Interviewer: The target is a DUF1737 domain-containing protein from Bacteria, with this sequence: MDSTRYPRYRVLTGPDDAAFCERVSEALELGYELHAGPALTTKDGLGYVAQAVVWPDGEPPLRP
The starting binder has this sequence: SPAKARILMLNQFERLQNFLSKAAGREMKPGDEVSDEVMAKLAAKPRFKRAMGRMERLAARYGGKLSSPEDKRSLAWFKRVLAEFEAKVQ

Computed backbone of the complex, before any changes:
């Protein structure tokens, strides 16, 4: 297994904030595509989000 | 860093090669001539159209940091293919 590549399927998770949106945007810039809408929950009284992204075709990118 | 720039550009070379290979129905390599038929198939692919701007942006930002002759040849091929595509879809 090549641990230097991103996985084909990723679920990005984190607090519901601008930093999370930036992480999703970075995945889109790499070439990932969104899978479904985001999921929301409450964790410790705060918004917590998950967004699936999938590498659509070919080998996933090498990590910089 | 030059190492980071190289990895980012290798990702883009690999990504373009994959698009070309799918459109051509065979393995394409850096340096290969790309036919009008393959270019037309790329024009029909929404994923490729969405990806072009980013590929060009990354090449402009990081391509100049490549130092090896092999990487420079791959970059030249990469830029030529993207320019040919833009000329055909304009």
């Amino acid at each position: 297994m090549d641990s230097t590549r991103y996985p084909r399927y990723r679920v990005l998770t984190g607090p519901d904030d601008a930093a999370f949106c930036e992480r999703v945007s970075e995945a889109l810039e790499l070439g990932y595509e969104l899978h479904a809408g985001p999921a929301l929950t409450t964790k410790d009284g705060l918004g917590y989000v998950a967004q699936a992204v999938v590498w659509p075709d070919g080998e996933p990118p090498l990590r910089p | 860093s030059p190492a980071k720039a190289r990895i980012l550009m290798l990702n883009q070379f690999e990504r373009l090669q994959n698009f070309l290979s799918k459109a051509a129905g065979r393995e394409m390599k850096p340096g290969d001539e790309v036919s009008d038929e393959v270019m037309a198939k790329l024009a029909a692919k929404p994923r490729f159209k969405r990806a072009m701007g980013r590929m060009e942006r990354l090449a402009a930002r990081y391509g100049g940091k490549l130092s090896s002759p092999e990487d420079k040849r791959s970059l030249a091929w990469f830029k030529r293919v993207l320019a040919e595509f833009e000329a055909k879809v304009q």
Every structure and every binding effect discussed here comes from computer models, not from measurement.
Step 1 is glutamate 86 to lysine, in the binder's helix 4. How does it fare against the starting design?

Designer: It scores above the starting design, so Lys86 is carried forward. The contacts don't explain why: neither the old glutamate nor the new lysine steadily touches the target. The one recorded change is elsewhere, where the binder's Lys4 loses its contact with the target's Pro64. The replacement does turn a negative charge positive, but how that helps is left open.

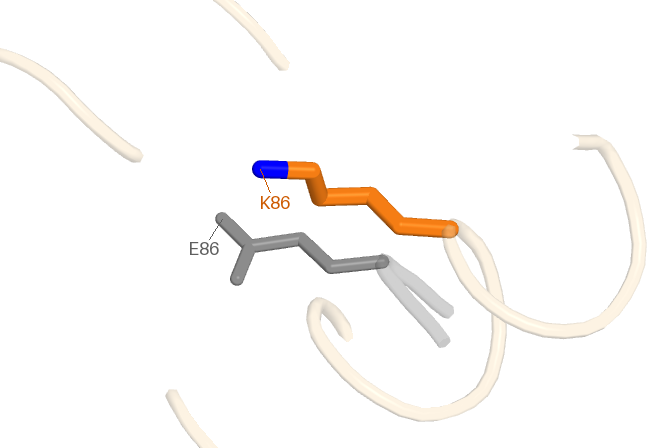
Glutamate 86 to lysine, with the old side chain gray and the new one orange; no target residue, which would be blue, is close enough to be drawn. Each close-up shows one of several predicted models, with close polar atoms joined by dashes; the text counts only contacts that most of the models share.

Interviewer: Step 2 makes two replacements together: serine 21 to threonine in helix 1 and leucine 58 to histidine in helix 3. What happens?

Designer: The pair is predicted to bind more tightly than the running best, and both replacements are kept. Residue 21 has no steady target contact before or after. At 58, leucine only grazes the target's Glu29, while histidine rests firmly against it. A polar ring probably suits an acidic neighbor better than a greasy side chain does. Elsewhere, Lys4 regains Pro64, Arg15 hydrogen-bonds to the backbone of Asp57 and Arg54 reaches Gly31, though Gln12 loses its hydrogen bond to the backbone of Leu30. Since the two came together, neither can be given the credit.

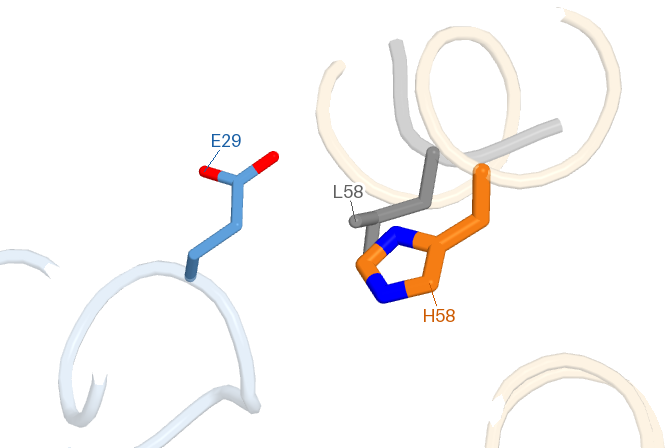
Leucine 58 to histidine, beside the target's Glu29.

Interviewer: Step 3 is methionine 55 to phenylalanine, also in helix 3. Does the running best change?

Designer: Yes, by a large margin: the replacement is predicted to stabilize the complex, and Phe55 is carried forward. Yet neither side chain steadily touches the target. Gln12 recovers its hydrogen bond to the backbone of Leu30, while the binder's Arg61 loses a salt bridge with Glu29. That mixed exchange hardly accounts for so large a gain. The bulkier aromatic ring may help support the binder itself, but that is only an inference.

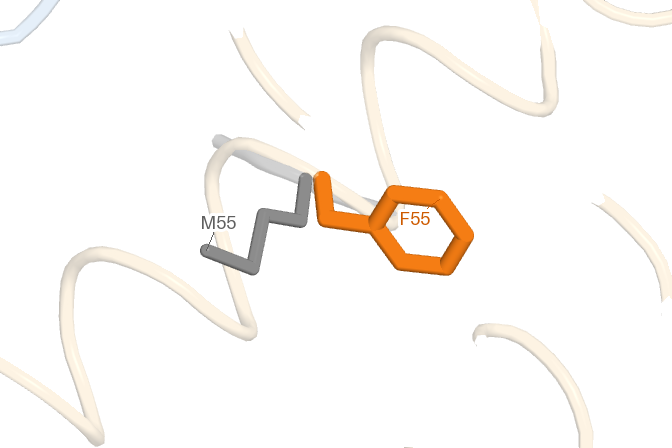
Methionine 55 to phenylalanine, with no target residue close enough to be drawn.

Interviewer: Step 4 turns to arginine 57 to tyrosine, in the same helix. What does it do?

Designer: It is predicted to be strongly deleterious, and Arg57 stays. In the running best, Arg57 forms a salt bridge with the target's Glu29. With tyrosine, the model no longer places the binder with confidence, so no new contacts can be trusted. Tyrosine has no positive charge to offer Glu29, which is a likely part of the loss.

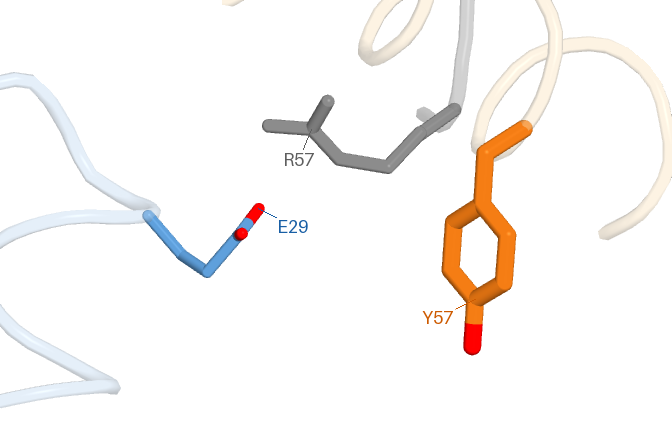
Arginine 57 to tyrosine, near the target's Glu29.

Interviewer: Step 5 pairs isoleucine 7 to glutamate with asparagine 11 to phenylalanine, both in helix 1. How does the pair do?

Designer: It scores far below the running best and is dropped. Ile7 normally sits against the target's Leu62 and Pro64. Asn11 touches Pro61 and Leu62, and its side chain hydrogen-bonds to the backbone of Leu62. With both replaced, the predicted placement becomes unreliable. A charged glutamate is a poor match for a greasy patch, but this step can't say which replacement does more harm.

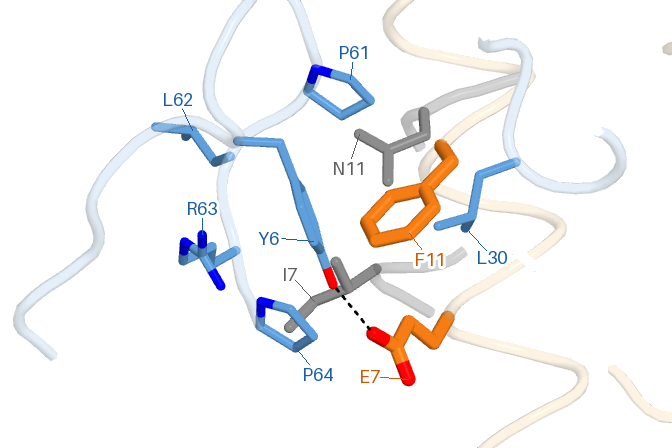
Isoleucine 7 to glutamate and asparagine 11 to phenylalanine, among the target's Leu30, Pro61, Leu62 and Pro64.

Interviewer: Step 6 combines asparagine 11 to valine with arginine 50 to glutamate, in helix 3. What is the result?

Designer: This pair is predicted to destabilize the complex badly, so neither replacement is kept. Arg50 had a salt bridge with the target's Glu33; Glu50 puts a like charge close to it, which should repel. Val11 touches Leu30, Trp55 and Pro61 but loses the hydrogen bond to Leu62. The whole binder shifts: Lys4 swaps Pro64 for a salt bridge with Glu26, Leu8 moves from Pro64 to Glu29 and Leu30, and Ile7 leaves Leu62. The separate contributions remain unknown.

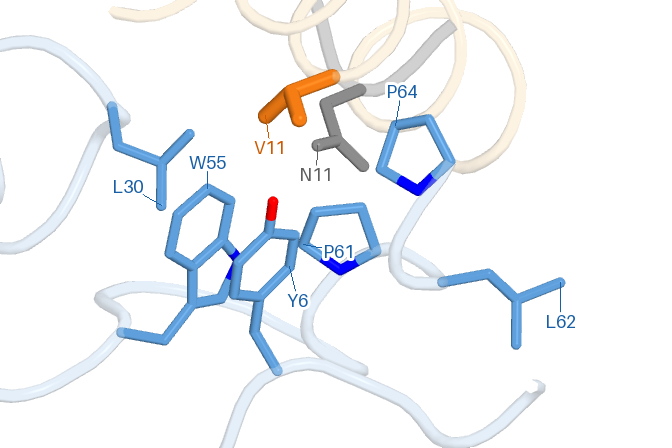
Asparagine 11 to valine, near the target's Leu30, Trp55, Pro61 and Leu62.

Interviewer: Step 7 is asparagine 11 to histidine, on its own. Does it hold up?

Designer: No, it is predicted to bind much more weakly, and Asn11 remains. The model loses confidence in where the binder sits, so the asparagine's contacts with Pro61 and Leu62 can't be assumed to survive. Histidine is polar too, so polarity alone doesn't seem to be enough; its larger ring may fit poorly here.

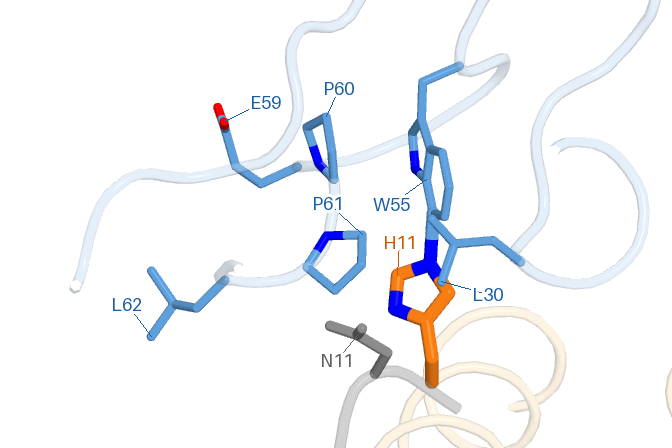
Asparagine 11 to histidine, near the target's Trp55, Pro61 and Leu62.

Interviewer: Step 8 is arginine 47 to lysine, in helix 3. The charge is the same, so what changes?

Designer: A great deal, as it scores far below the running best and is not adopted. Both side chains form a salt bridge with the target's Glu33. Arginine also lies against Glu33 and Pro56, and lysine loses that. The broader, flat end of arginine plausibly covers this surface better than lysine's slim one.

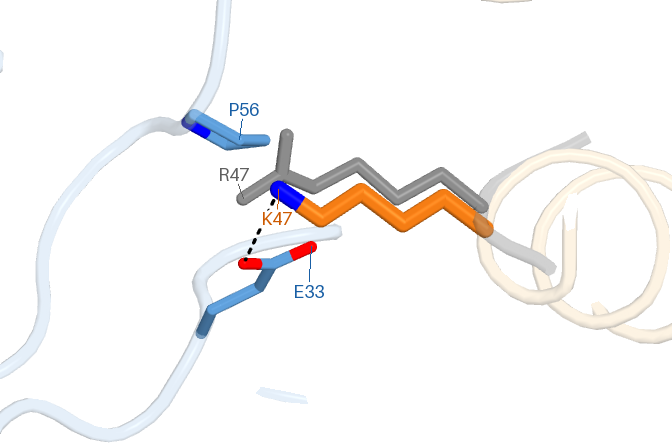
Arginine 47 to lysine, beside the target's Glu33 and Pro56.

Interviewer: Step 9 is arginine 57 to lysine. Where does it land?

Designer: Below the running best, by a plain margin, so Arg57 stays. The salt bridge with the target's Glu29 gives way to a marginal contact, and the neighboring His58 loses its own hold on Glu29. Positive charge alone doesn't seem to suffice here; arginine's larger charged group may reach Glu29 more readily.

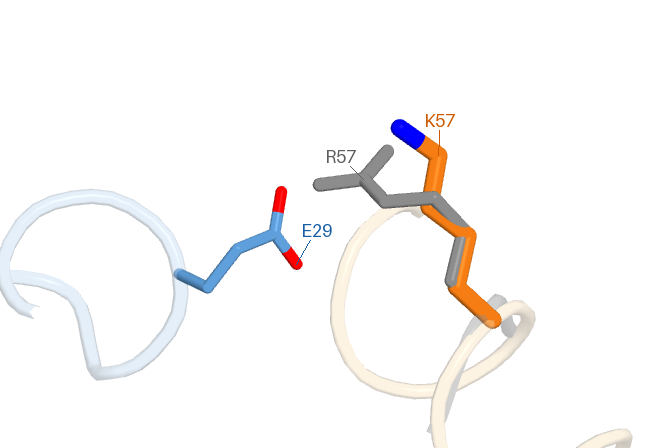
Arginine 57 to lysine, beside the target's Glu29.

Interviewer: Step 10 is isoleucine 7 to phenylalanine. Is it tolerated?

Designer: Not according to the model: it is predicted to be highly deleterious, and Ile7 stays. Isoleucine rests against the target's Leu62 and Pro64, whereas the phenylalanine version has no reliable placement. Both are greasy, so size or shape is the likelier problem.

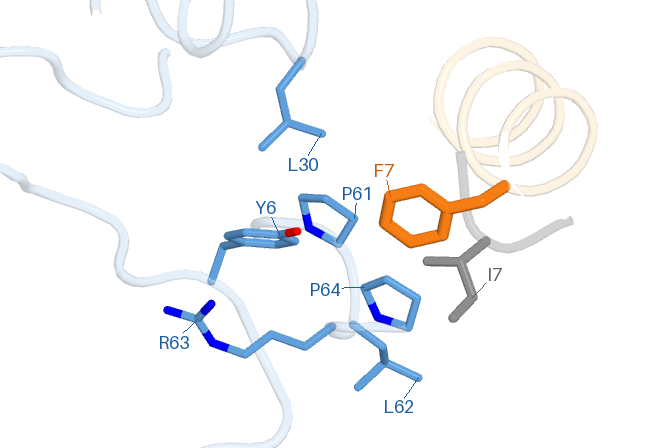
Isoleucine 7 to phenylalanine, near the target's Leu62 and Pro64.

Interviewer: Step 11 joins leucine 8 to methionine, in helix 1, with arginine 57 to asparagine. What comes of it?

Designer: The pair is predicted to bind more weakly, and the running best stands. Met8 keeps leucine's contact with the target's Pro64 and adds Leu30. Asn57, however, has no steady contact in place of the salt bridge with Glu29; it is shorter and uncharged, which probably hurts. Lys4 also loses Pro64, and Asn18 loses its hydrogen bond to Asp57. The methionine can't be judged separately.

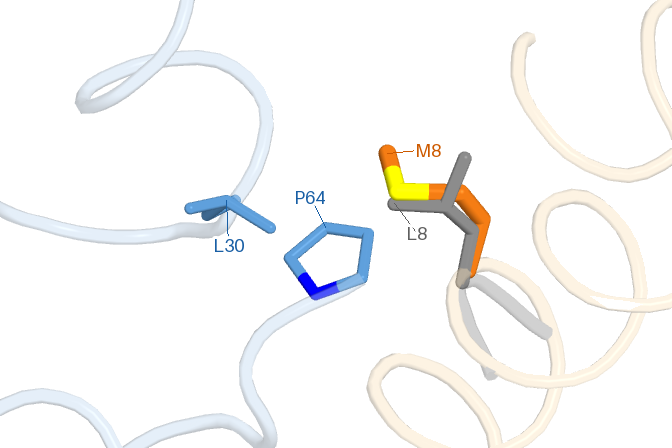
Leucine 8 to methionine, beside the target's Leu30 and Pro64.

Interviewer: Step 12 is histidine 58 to lysine. How does it compare?

Designer: It scores far below the running best, so His58 stays. That is surprising, because Lys58 still rests against the target's Glu29 and adds a salt bridge with it. Gln12 does lose its hydrogen bond to the backbone of Leu30, but the contacts don't really explain a drop this large.

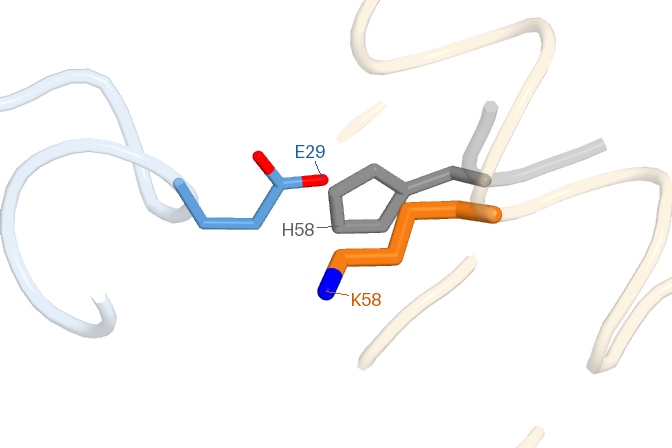
Histidine 58 to lysine, beside the target's Glu29.

Interviewer: Step 13 is asparagine 11 to phenylalanine, this time alone. What does the model say?

Designer: It is predicted to destabilize the complex, and Asn11 is retained. Phe11 gathers many contacts, with the target's Tyr6, Leu30, Tyr32, Trp55 and Pro61. But the hydrogen bond to the backbone of Leu62 goes, Ile7 loses Leu62 and Pro64, and Lys4 loses Pro64. The large ring seems to gain its own contacts at its neighbors' expense.

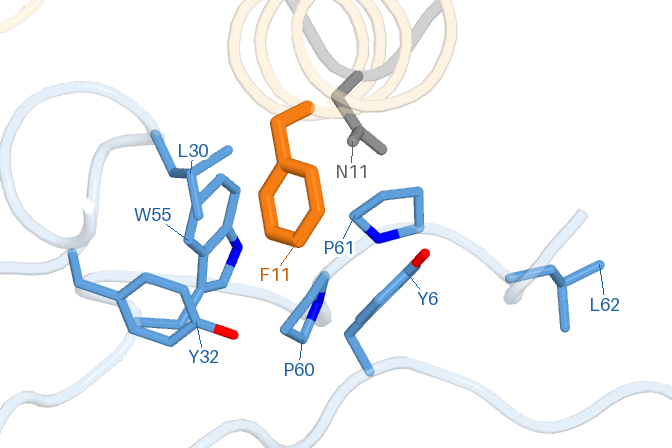
Asparagine 11 to phenylalanine, among the target's Tyr6, Leu30, Tyr32, Trp55 and Pro61.

Interviewer: Step 14 is lysine 22 to arginine, in helix 1. Does it matter?

Designer: Hardly; it is predicted to be neutral, and the running best keeps Lys22. Either side chain forms a salt bridge with the target's Asp57. Arg15 gains a salt bridge with Asp57 while Asn18 loses its hydrogen bond there. A positive charge appears to be the main requirement.

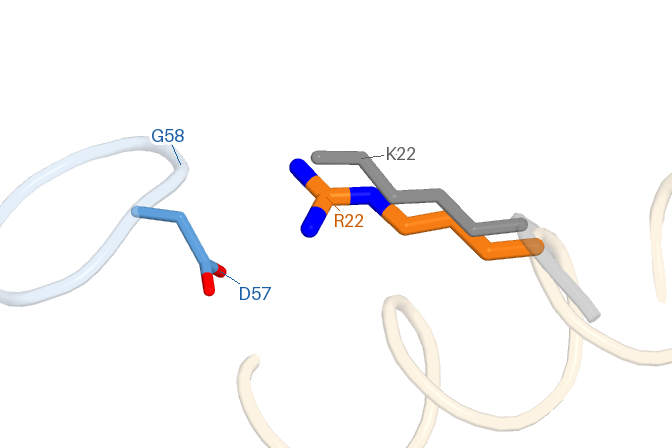
Lysine 22 to arginine, beside the target's Asp57.

Interviewer: Step 15 pairs arginine 50 to histidine with arginine 57 to isoleucine. What follows?

Designer: A large predicted loss of binding, so both arginines stay. They form salt bridges with the target's Glu33 and Glu29 respectively, and with both replaced the model finds no dependable placement. Isoleucine certainly can't pair with an acid, though the share owed to each replacement is unresolved.

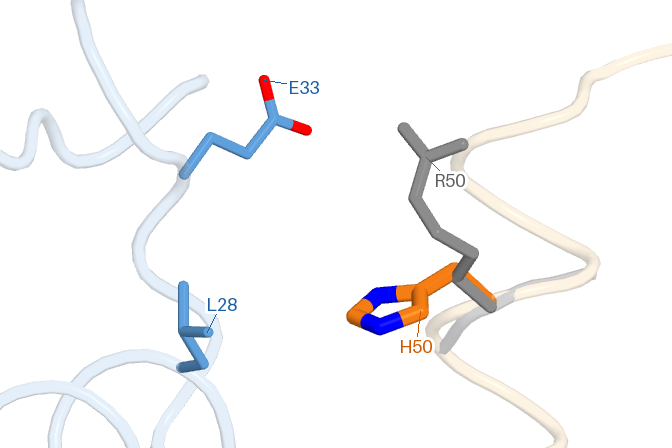
Arginine 50 to histidine, laid onto the earlier design's pose near the target's Glu33.

Interviewer: Step 16 pairs glutamine 12 to glutamate with arginine 15 to lysine, both in helix 1. And this one?

Designer: It scores far below the running best and is rejected. Gln12 and Arg15 hydrogen-bond through their side chains to the backbones of the target's Leu30 and Asp57. With the pair replaced, the binder's position is no longer predicted confidently. The new negative charge at 12 may be unwelcome, but the two effects can't be separated.

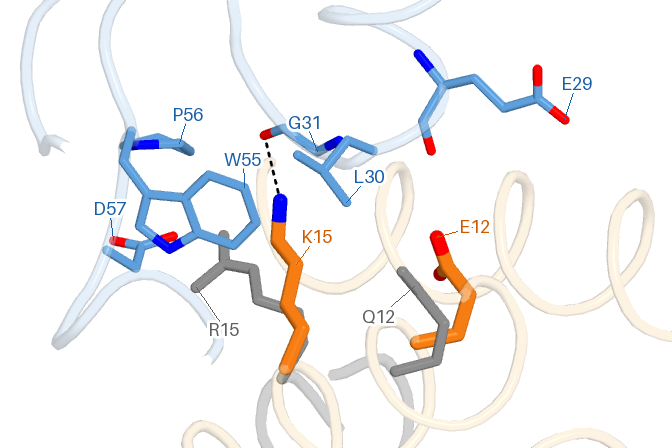
Glutamine 12 to glutamate and arginine 15 to lysine, near the target's Leu30 and Asp57.

Interviewer: Which design is best overall?

Designer: The one from step 3, carrying Thr21, Phe55, His58 and Lys86. It is predicted to bind far more tightly than the starting design, and its sequence is: SPAKARILMLNQFERLQNFLTKAAGREMKPGDEVSDEVMAKLAAKPRFKRAMGRFERHAARYGGKLSSPEDKRSLAWFKRVLAEFKAKVQ

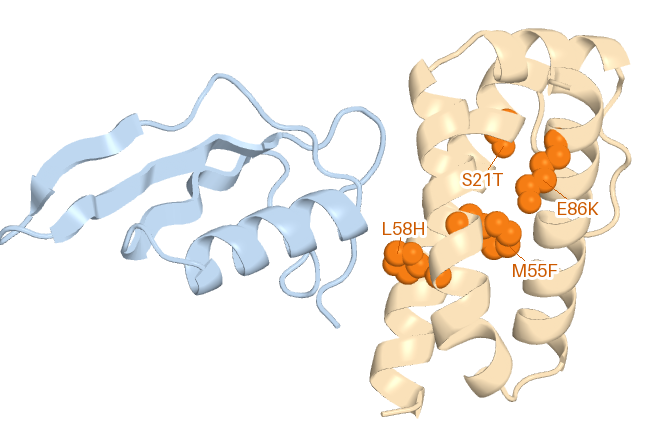
The whole final complex, with the target pale blue, the binder pale orange and the side chains that differ from the start as orange spheres.

Interviewer: What, then, does this target want from a binder?

Designer: The predictions favor two kinds of surface. Helix 1 meets the target's Pro61, Leu62 and Pro64, where position 7 favors isoleucine over the bulkier phenylalanine. Position 11 favors asparagine, which touches that patch and hydrogen-bonds to the backbone of Leu62; phenylalanine and histidine each fare worse alone, and valine fails in a pair.

Helix 3 faces acids, Glu29 and Glu33. Positions 47 and 57 favor arginine specifically, since lysine does worse at both. Arg50 also looks valuable, but it was only ever replaced alongside another residue. Position 58 favors histidine over lysine, for reasons the contacts leave unclear. Near Asp57, position 22 accepts either lysine or arginine.

What to avoid is large rings at 7 and 11 and, more tentatively, negative charge at 7, 12 and 50, which was tested only in pairs. Counting contacts can mislead: Phe11 and Lys58 both gain some and still score lower. And residues away from the interface can matter, as Phe55 suggests.